# Fitting an antibody to an antibiotic biosynthesis monooxygenase

An arginine reaches out from a strand of our target, an antibiotic biosynthesis monooxygenase from Paracoccaceae. Beside it lie a helical surface and a short loop, and facing them is our binder, an antibody Fv. Every structure and binding effect described here is computed, with none measured in an experiment.

Target sequence: MHFIVNHLPIRADADWPEMARRFGDFAAGLKVSRPGVTSALLLRAGEEEAIVIVGYADLATLKDVSSNVAAPWFAENIRPYLSGPAARSVGEMLAGFA

Starting design: VH: QVQLQESGPGLVKPSETLSLTCTVSGFDIDLSDLHWVRQAPGKGLEWLGVIEFGAVTEYNTPFTSRLTISVDTSKNQFSLKLSSVTAADTAVYYCARQEWGTFDHWGQGTLVTVSS VL: EIVLTQSPDFQSVTPKEKVTITCRASQSVRKNLHWYQQKPDQSPKLLIKHATTLQSGIPSRFSGSGSGTDFTLTINSLEAEDAATYYCQQSKYYKYTFGQGTKLEIK

Predicted starting complex, target first:
């Protein structure tokens, strides 16, 4: 199981309820259309900071879904709320549950 | 083991398109955010732009009409094209990998001279 | 656009001295400020990440401090090999930006 973790700098004037609604709808659609997506979370980490965590069953699914589905959607729907580039890391789950 | 290396012509004529390729190894290009930075002779570092995974790009404001950054994941390469170059585009061009907002690995840099 | 202004632009320094370089951001970048060393004909090298964290493999005589708009790179007991140009860089906002650079030379 692999995860992408994004730290997102959010604009001071961002509409958090609308951003969250867009993400929630997309995540619900992914859960149905992409069984290899194991989790999709949007966290409010501060007034101007969000964390997005997306889990995948394997690395191949991560590369396919993140590049061909999630990233294009994110660019259109979430990037307008950002004040700068996402800080990102990818990790393999070594322990725990999700 | 992480490596980035720039390649391309060292000379470009004014008004033509500057094209560079960065070849990467030791990390997954598909999972990385990759940047171009340049440095004119005797001058400071200038950020040009980034390609994030998913082919999402962001360009520095002066370059938005002339710059294209692209990726070919099957070749472990990403590329820069800068159209309509002038002598002001003479610089050392670096490719760099981003990690948590830092540039932790850089290519060696390649000098591109714009001259008639 | 976030403007990063370094001070001084140039400094001639004696070995063993303590050297301080400052970087001022035009608005808060919190801790998203990083320091690089560049020697002639070389690529930049990451020294300090996130204002205060020393990069692996960098000598402990280098340290960083600050948050928000005012940041400092300190070299305790300068060595001859530290003669280089130093840059700050911010990563909080779109259009990553660099400071104009601070050149250190040995007297």

Numbering is sequential along each chain and follows no antibody scheme. That arginine is target Arg88, which starts out in a salt bridge with heavy-chain Asp33. Other heavy-chain acids pair with target Lys63 and Arg79 on the helices, while the light chain covers the target loop from Leu82 to Pro85. Each design is made from, and compared with, the current lead, initially the starting design.

## The heavy-chain salt bridges and the light-chain edge

Heavy-chain Asp33 and Glu58 pair with target Arg88 and Arg79, respectively, and heavy-chain Gly54 grazes target Ser67 and Ala71. What happens if we change heavy-chain aspartate 33 to tryptophan, glycine 54 to serine and glutamate 58 to tryptophan?

Prediction: The design comes out far behind, with no reliable placement on the target. Trading two salt bridges for bulky rings is a plausible cause, though the three changes cannot be separated here.

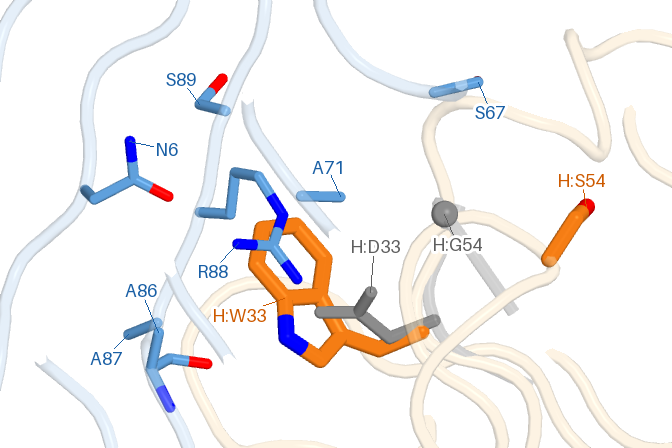
Heavy-chain aspartate 33 to tryptophan and glycine 54 to serine are overlaid on the earlier pose near target Ser67, Ala71 and Arg88, with old side chains gray, new ones orange and target residues blue. These views use one predicted model apiece and draw its polar contacts as dashes; the text goes by what most predictions agree on, which may be fewer bonds.

Light-chain Tyr96 rests against target Pro85. What does removing its hydroxyl do, changing tyrosine 96 to phenylalanine?

Prediction: The modelled interaction stays about the same, and we keep the current lead. The ring still meets target Pro85, so the hydroxyl appears dispensable, although some contacts elsewhere drop away.

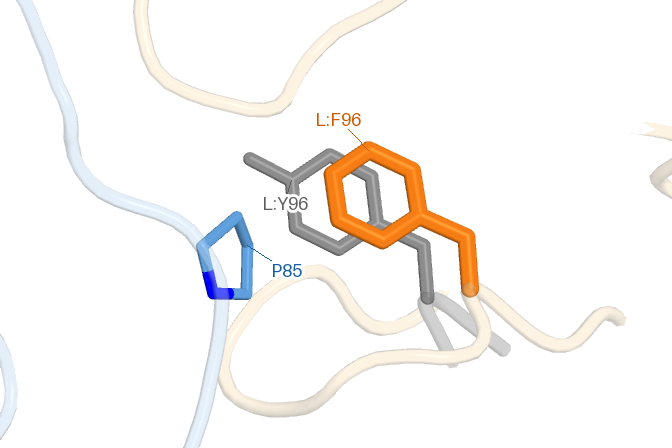
Light-chain tyrosine 96 to phenylalanine is shown beside target Pro85.

## The strands and neighboring helices

Heavy-chain Asp33 pairs with target Arg88, heavy-chain Phe53 lies against target Ile4, Ser66 and Arg88, and heavy-chain Trp100 covers target Val5, His7 and Ala87 through Ser89. What follows from changing aspartate 33 to tyrosine, phenylalanine 53 to tyrosine and tryptophan 100 to methionine?

Prediction: The modelled interaction gets weaker. No dependable pose emerges, so the missing charge at heavy-chain position 33 is only a suspect.

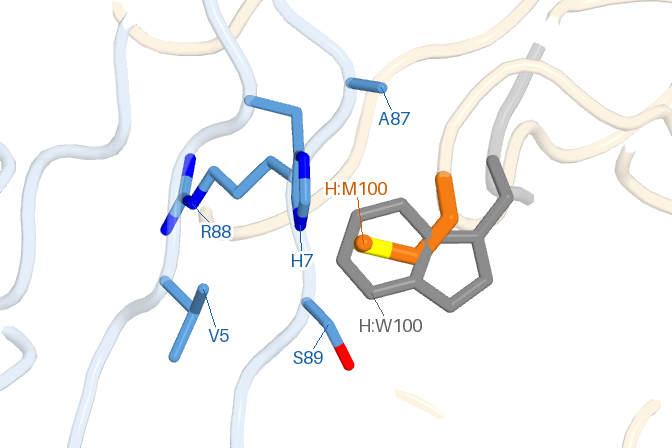
Heavy-chain tryptophan 100 to methionine is shown with target Val5, His7 and Ala87 through Ser89.

Heavy-chain Val56 sits against target Ala75. How does a charge fare here, with valine 56 to glutamate?

Prediction: This design finishes about level and is not kept. Glutamate also leans on target Ala75 and finds no salt bridge, which may explain the tie.

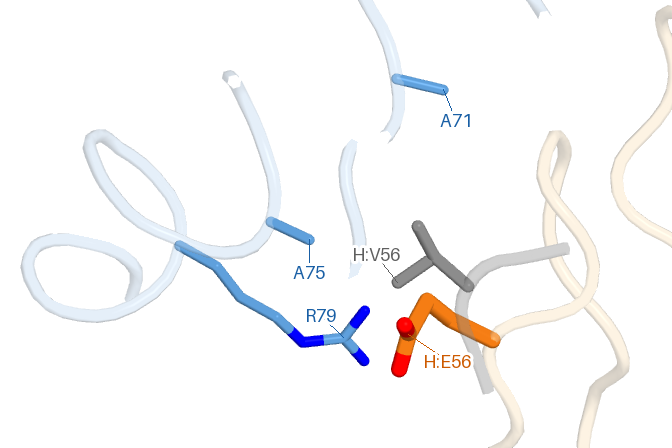
Heavy-chain valine 56 to glutamate is shown near target Ala71, Ala75 and Arg79.

## The target loop

Light-chain Tyr94 lies along target Leu82 through Pro85, hydrogen bonding to target Arg79 and the Ser83 backbone. Heavy-chain Phe53 and Trp100 both press on target Arg88 and nearby strand residues. What if we change light-chain tyrosine 94 to tryptophan, together with heavy-chain phenylalanine 53 to proline and tryptophan 100 to glutamine?

Prediction: The design comes out ahead, and all three changes enter the current lead. Light-chain Trp94 spans target Arg79 and Ser83 through Pro85 without the old hydrogen bonds. Heavy-chain Pro53 meets target Arg88, heavy-chain Gln100 only brushes target Ser89, and heavy-chain Leu31 gains a backbone hydrogen bond to target Arg88. Smaller heavy-chain residues may let the antibody settle differently, but no single change can take the credit.

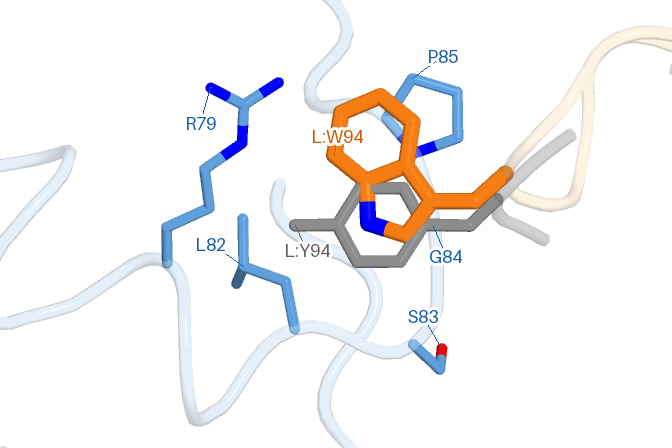
Light-chain tyrosine 94 to tryptophan is shown with target Arg79 and Leu82 through Pro85.

Light-chain Trp94 now lies across target Arg79 and the loop. What comes of changing tryptophan 94 to alanine?

Prediction: The modelled interaction gets much weaker, and the antibody cannot be placed with confidence. A methyl group probably cannot replace the broad surface that tyrosine or tryptophan offers this loop.

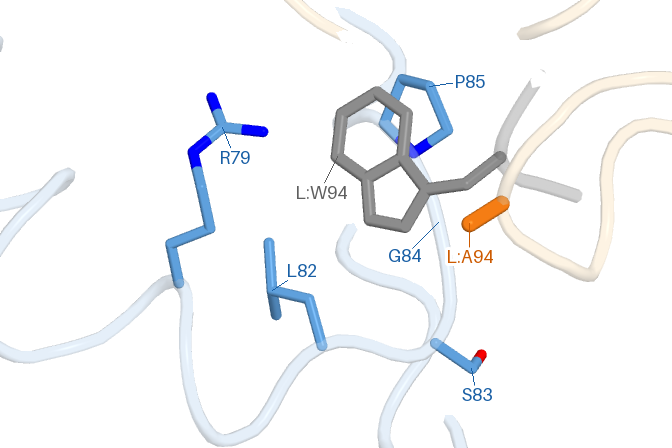
Light-chain tryptophan 94 to alanine is shown with target Arg79 and Leu82 through Pro85.

Next door, light-chain Tyr93 only skims target Ser83 and Gly84 in the current lead. What would you expect from tyrosine 93 to glycine?

Prediction: Far ahead, this design becomes the current lead. Glycine itself hardly reaches target Pro85, but light-chain Trp94 extends its contact to target Leu82, while light-chain Tyr96 eases off Pro85. Extra room or backbone freedom may let the tryptophan seat better.

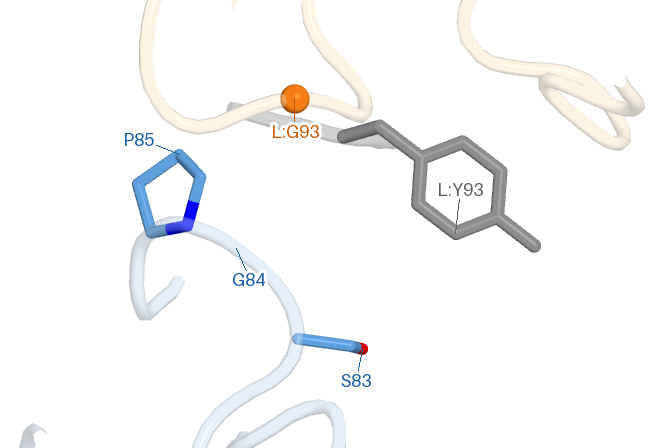
Light-chain tyrosine 93 to glycine is shown beside target Ser83, Gly84 and Pro85.

## Target Arg88 and the adjacent helical surface

Heavy-chain Asp33 still forms its salt bridge with target Arg88. Does anything shift with aspartate 33 to asparagine, similar in shape but neutral?

Prediction: The design falls far behind. Asparagine holds a hydrogen bond to target Arg88 but loses the salt bridge, which suggests that the negative charge itself matters.

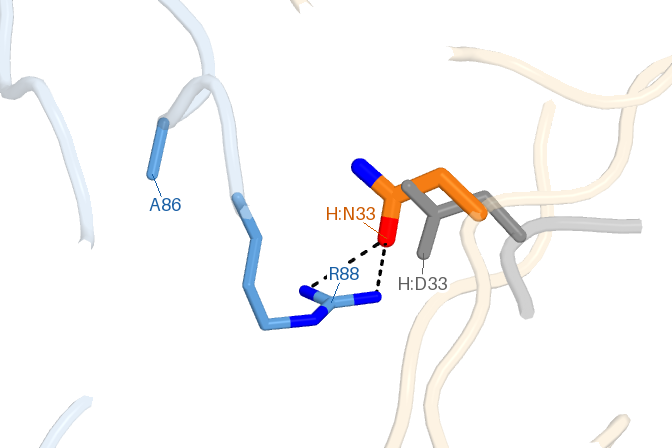
Heavy-chain aspartate 33 to asparagine is shown near target Ala86 and Arg88.

Heavy-chain Gly54 makes only glancing contact with target Ser67 and Ala71. What does a polar side chain do here, with glycine 54 to glutamine?

Prediction: The modelled interaction gets much weaker. Glutamine contacts both target residues and hydrogen bonds to Ser67, and heavy-chain Glu99 and Gln100 gain bonds to the target strand. However, heavy-chain Val56 leaves target Ala75, and heavy-chain Glu58 loses its salt bridge to target Arg79. The side chain seems to displace its own loop.

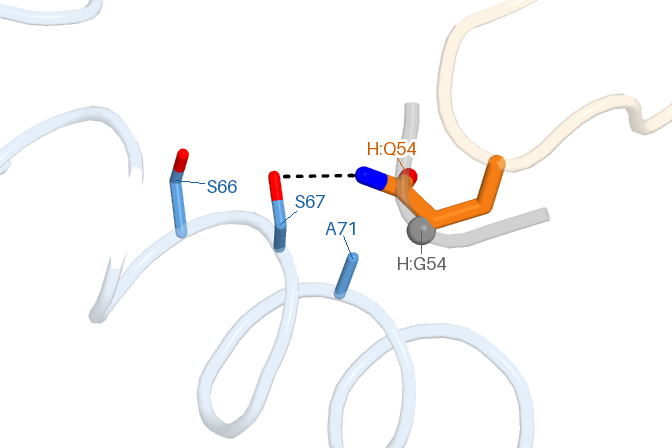
Heavy-chain glycine 54 to glutamine is shown with target Ser66, Ser67 and Ala71.

And with a nonpolar ring in that spot beside target Ser67 and Ala71, how does heavy-chain glycine 54 to phenylalanine fare?

Prediction: It too comes out far behind. The ring covers target Ser66, Ser67 and Ala71, and light-chain Lys92 gains a hydrogen bond to target Ser83, yet heavy-chain Val56 again loses target Ala75. Glycine's small size or flexibility probably lets this heavy-chain loop lie close.

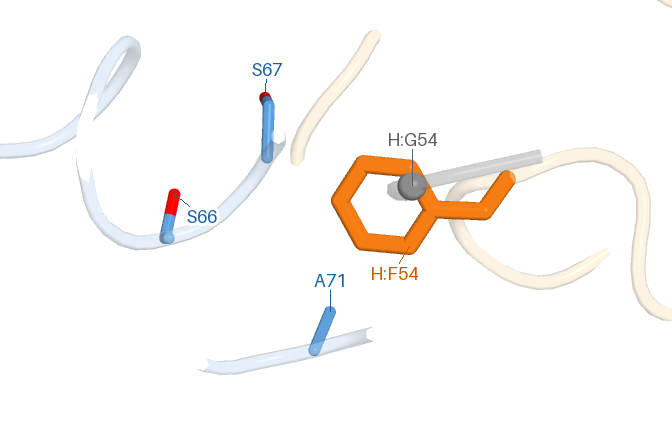
Heavy-chain glycine 54 to phenylalanine is shown with target Ser66, Ser67 and Ala71.

## From target Pro85 across to the helices

In the current lead, light-chain Tyr96 scarcely reaches target Pro85. What happens with tyrosine 96 to leucine?

Prediction: Little changes, so tyrosine stays. Leucine makes no lasting target contact, suggesting that this position now contributes little.

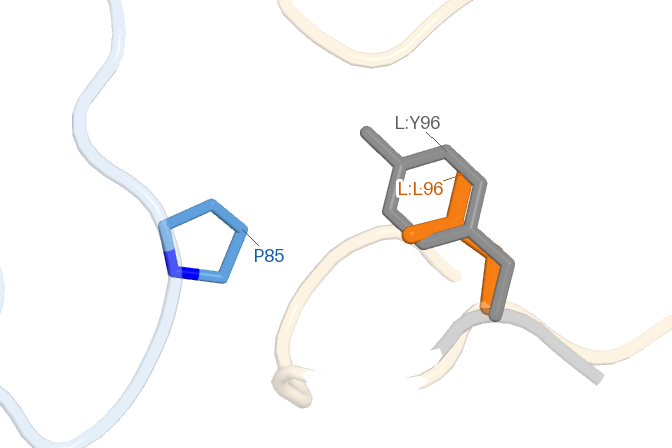
Light-chain tyrosine 96 to leucine is shown beside target Pro85.

Heavy-chain Leu31 contacts target Leu62 and Lys63 and makes a backbone hydrogen bond to target Arg88. Heavy-chain Pro53 rests on that arginine, and heavy-chain Glu58 pairs with target Arg79. What if we combine leucine 31 to isoleucine, proline 53 to glutamate and glutamate 58 to tyrosine?

Prediction: The combination lands far behind. Heavy-chain Ile31 keeps the old contacts and adds target Val90, while heavy-chain Glu53 gains a salt bridge to target Arg88 and hydrogen bonds to target Ser66 and Ser67. But heavy-chain Tyr58 only grazes target Arg79, and heavy-chain Val56 leaves target Ala75. Those losses may outweigh the gains, though no one change is isolated.

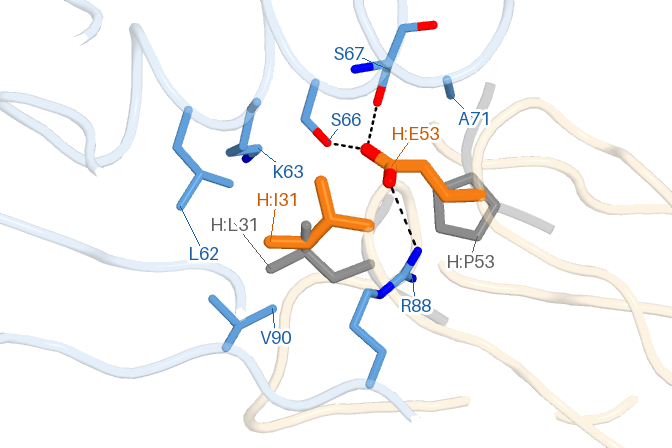
Heavy-chain leucine 31 to isoleucine and proline 53 to glutamate are shown among target Leu62, Lys63, Ser66, Ser67 and Arg88.

Heavy-chain Ser32 brushes target Arg88, heavy-chain Pro53 lies against it, and light-chain Tyr96 skims target Pro85. Where do serine 32 to glutamate, proline 53 to leucine and tyrosine 96 to tryptophan take us?

Prediction: The result is roughly a tie, and the current lead stands. Heavy-chain Glu32 still only brushes target Arg88, heavy-chain Leu53 contacts target Ser67 and Arg88, and light-chain Trp96 rests on target Pro85. The contacts do not explain why the added packing brings no gain.

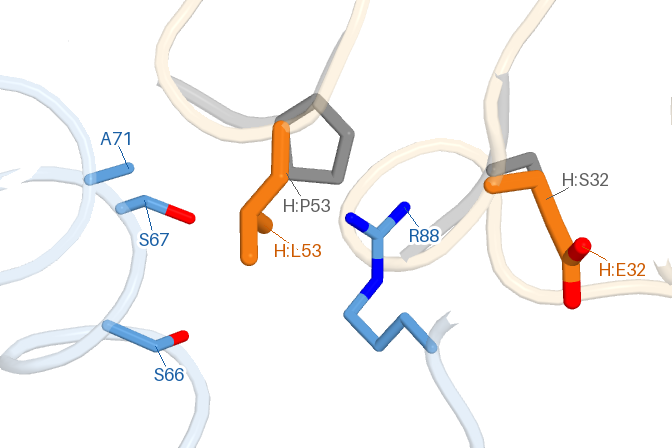
Heavy-chain proline 53 to leucine and serine 32 to glutamate are shown near target Ser66, Ser67, Ala71 and Arg88.

## The helical rim

Heavy-chain Thr57 is just within reach of target Arg79. What does threonine 57 to arginine do?

Prediction: The modelled interaction is essentially unchanged, and threonine stays. The new arginine has no consistent target contact, so it probably avoids the like charge nearby.

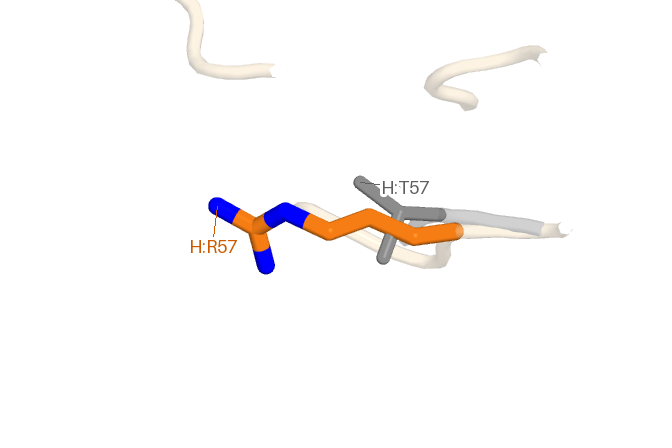
Heavy-chain threonine 57 to arginine is shown, with no target residue close enough to draw.

Heavy-chain Asp28 lies against target Lys63 and forms a salt bridge with it. What would you expect from aspartate 28 to phenylalanine?

Prediction: The modelled interaction gets stronger, making this the current lead. The salt bridge is gone, but the ring contacts target Leu59 and Lys63. Heavy-chain Asp30 gains a hydrogen bond to target Ser67 and heavy-chain Val56 reaches target Arg79, while heavy-chain Leu31 leaves target Lys63. Covering leucine and the lysine's hydrocarbon stem may be worth more than a charge pair competing with water.

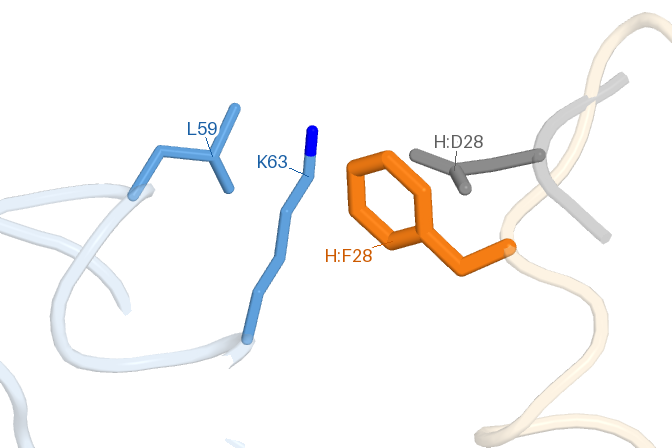
Heavy-chain aspartate 28 to phenylalanine is shown against target Leu59 and Lys63.

## The whole interface

This design is the best overall and comes out far ahead of the start in the prediction, with a confidently modelled interface. It carries heavy-chain Phe28, Pro53 and Gln100, and light-chain Gly93 and Trp94.

Final design: VH: QVQLQESGPGLVKPSETLSLTCTVSGFFIDLSDLHWVRQAPGKGLEWLGVIEPGAVTEYNTPFTSRLTISVDTSKNQFSLKLSSVTAADTAVYYCARQEQGTFDHWGQGTLVTVSS VL: EIVLTQSPDFQSVTPKEKVTITCRASQSVRKNLHWYQQKPDQSPKLLIKHATTLQSGIPSRFSGSGSGTDFTLTINSLEAEDAATYYCQQSKGWKYTFGQGTKLEIK

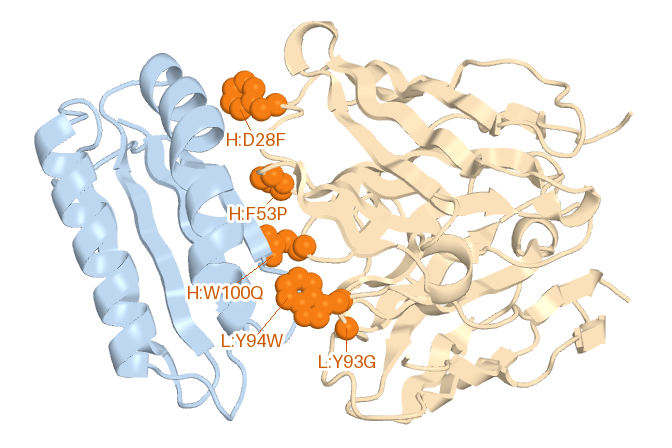
The final complex shows the target in pale blue and the binder in pale orange, with side chains that differ from the start as orange spheres.

So what does this target want from a binder? The predictions favor acids facing its arginines. The clearest case is heavy-chain Asp33 at target Arg88; heavy-chain Glu52 and Glu58 pair with target Arg79, though neither is tested alone. They also favor a broad aromatic at light-chain position 94 over the target loop, glycine beside it at 93, and a nonpolar ring at heavy-chain position 28 against target Leu59 and Lys63.

Heavy-chain Leu31, Pro53 and Gln100 complete the contacts around target Arg88, although their separate contributions are unknown. Heavy-chain positions 56 and 57 and light-chain position 96 tolerate the changes tried.

The predictions disfavor neutralizing heavy-chain Asp33, stripping the ring from light-chain position 94, or giving heavy-chain Gly54 a side chain. Extra contacts do not appear to pay when they loosen the heavy chain's modelled hold on target Ala75 and Arg79.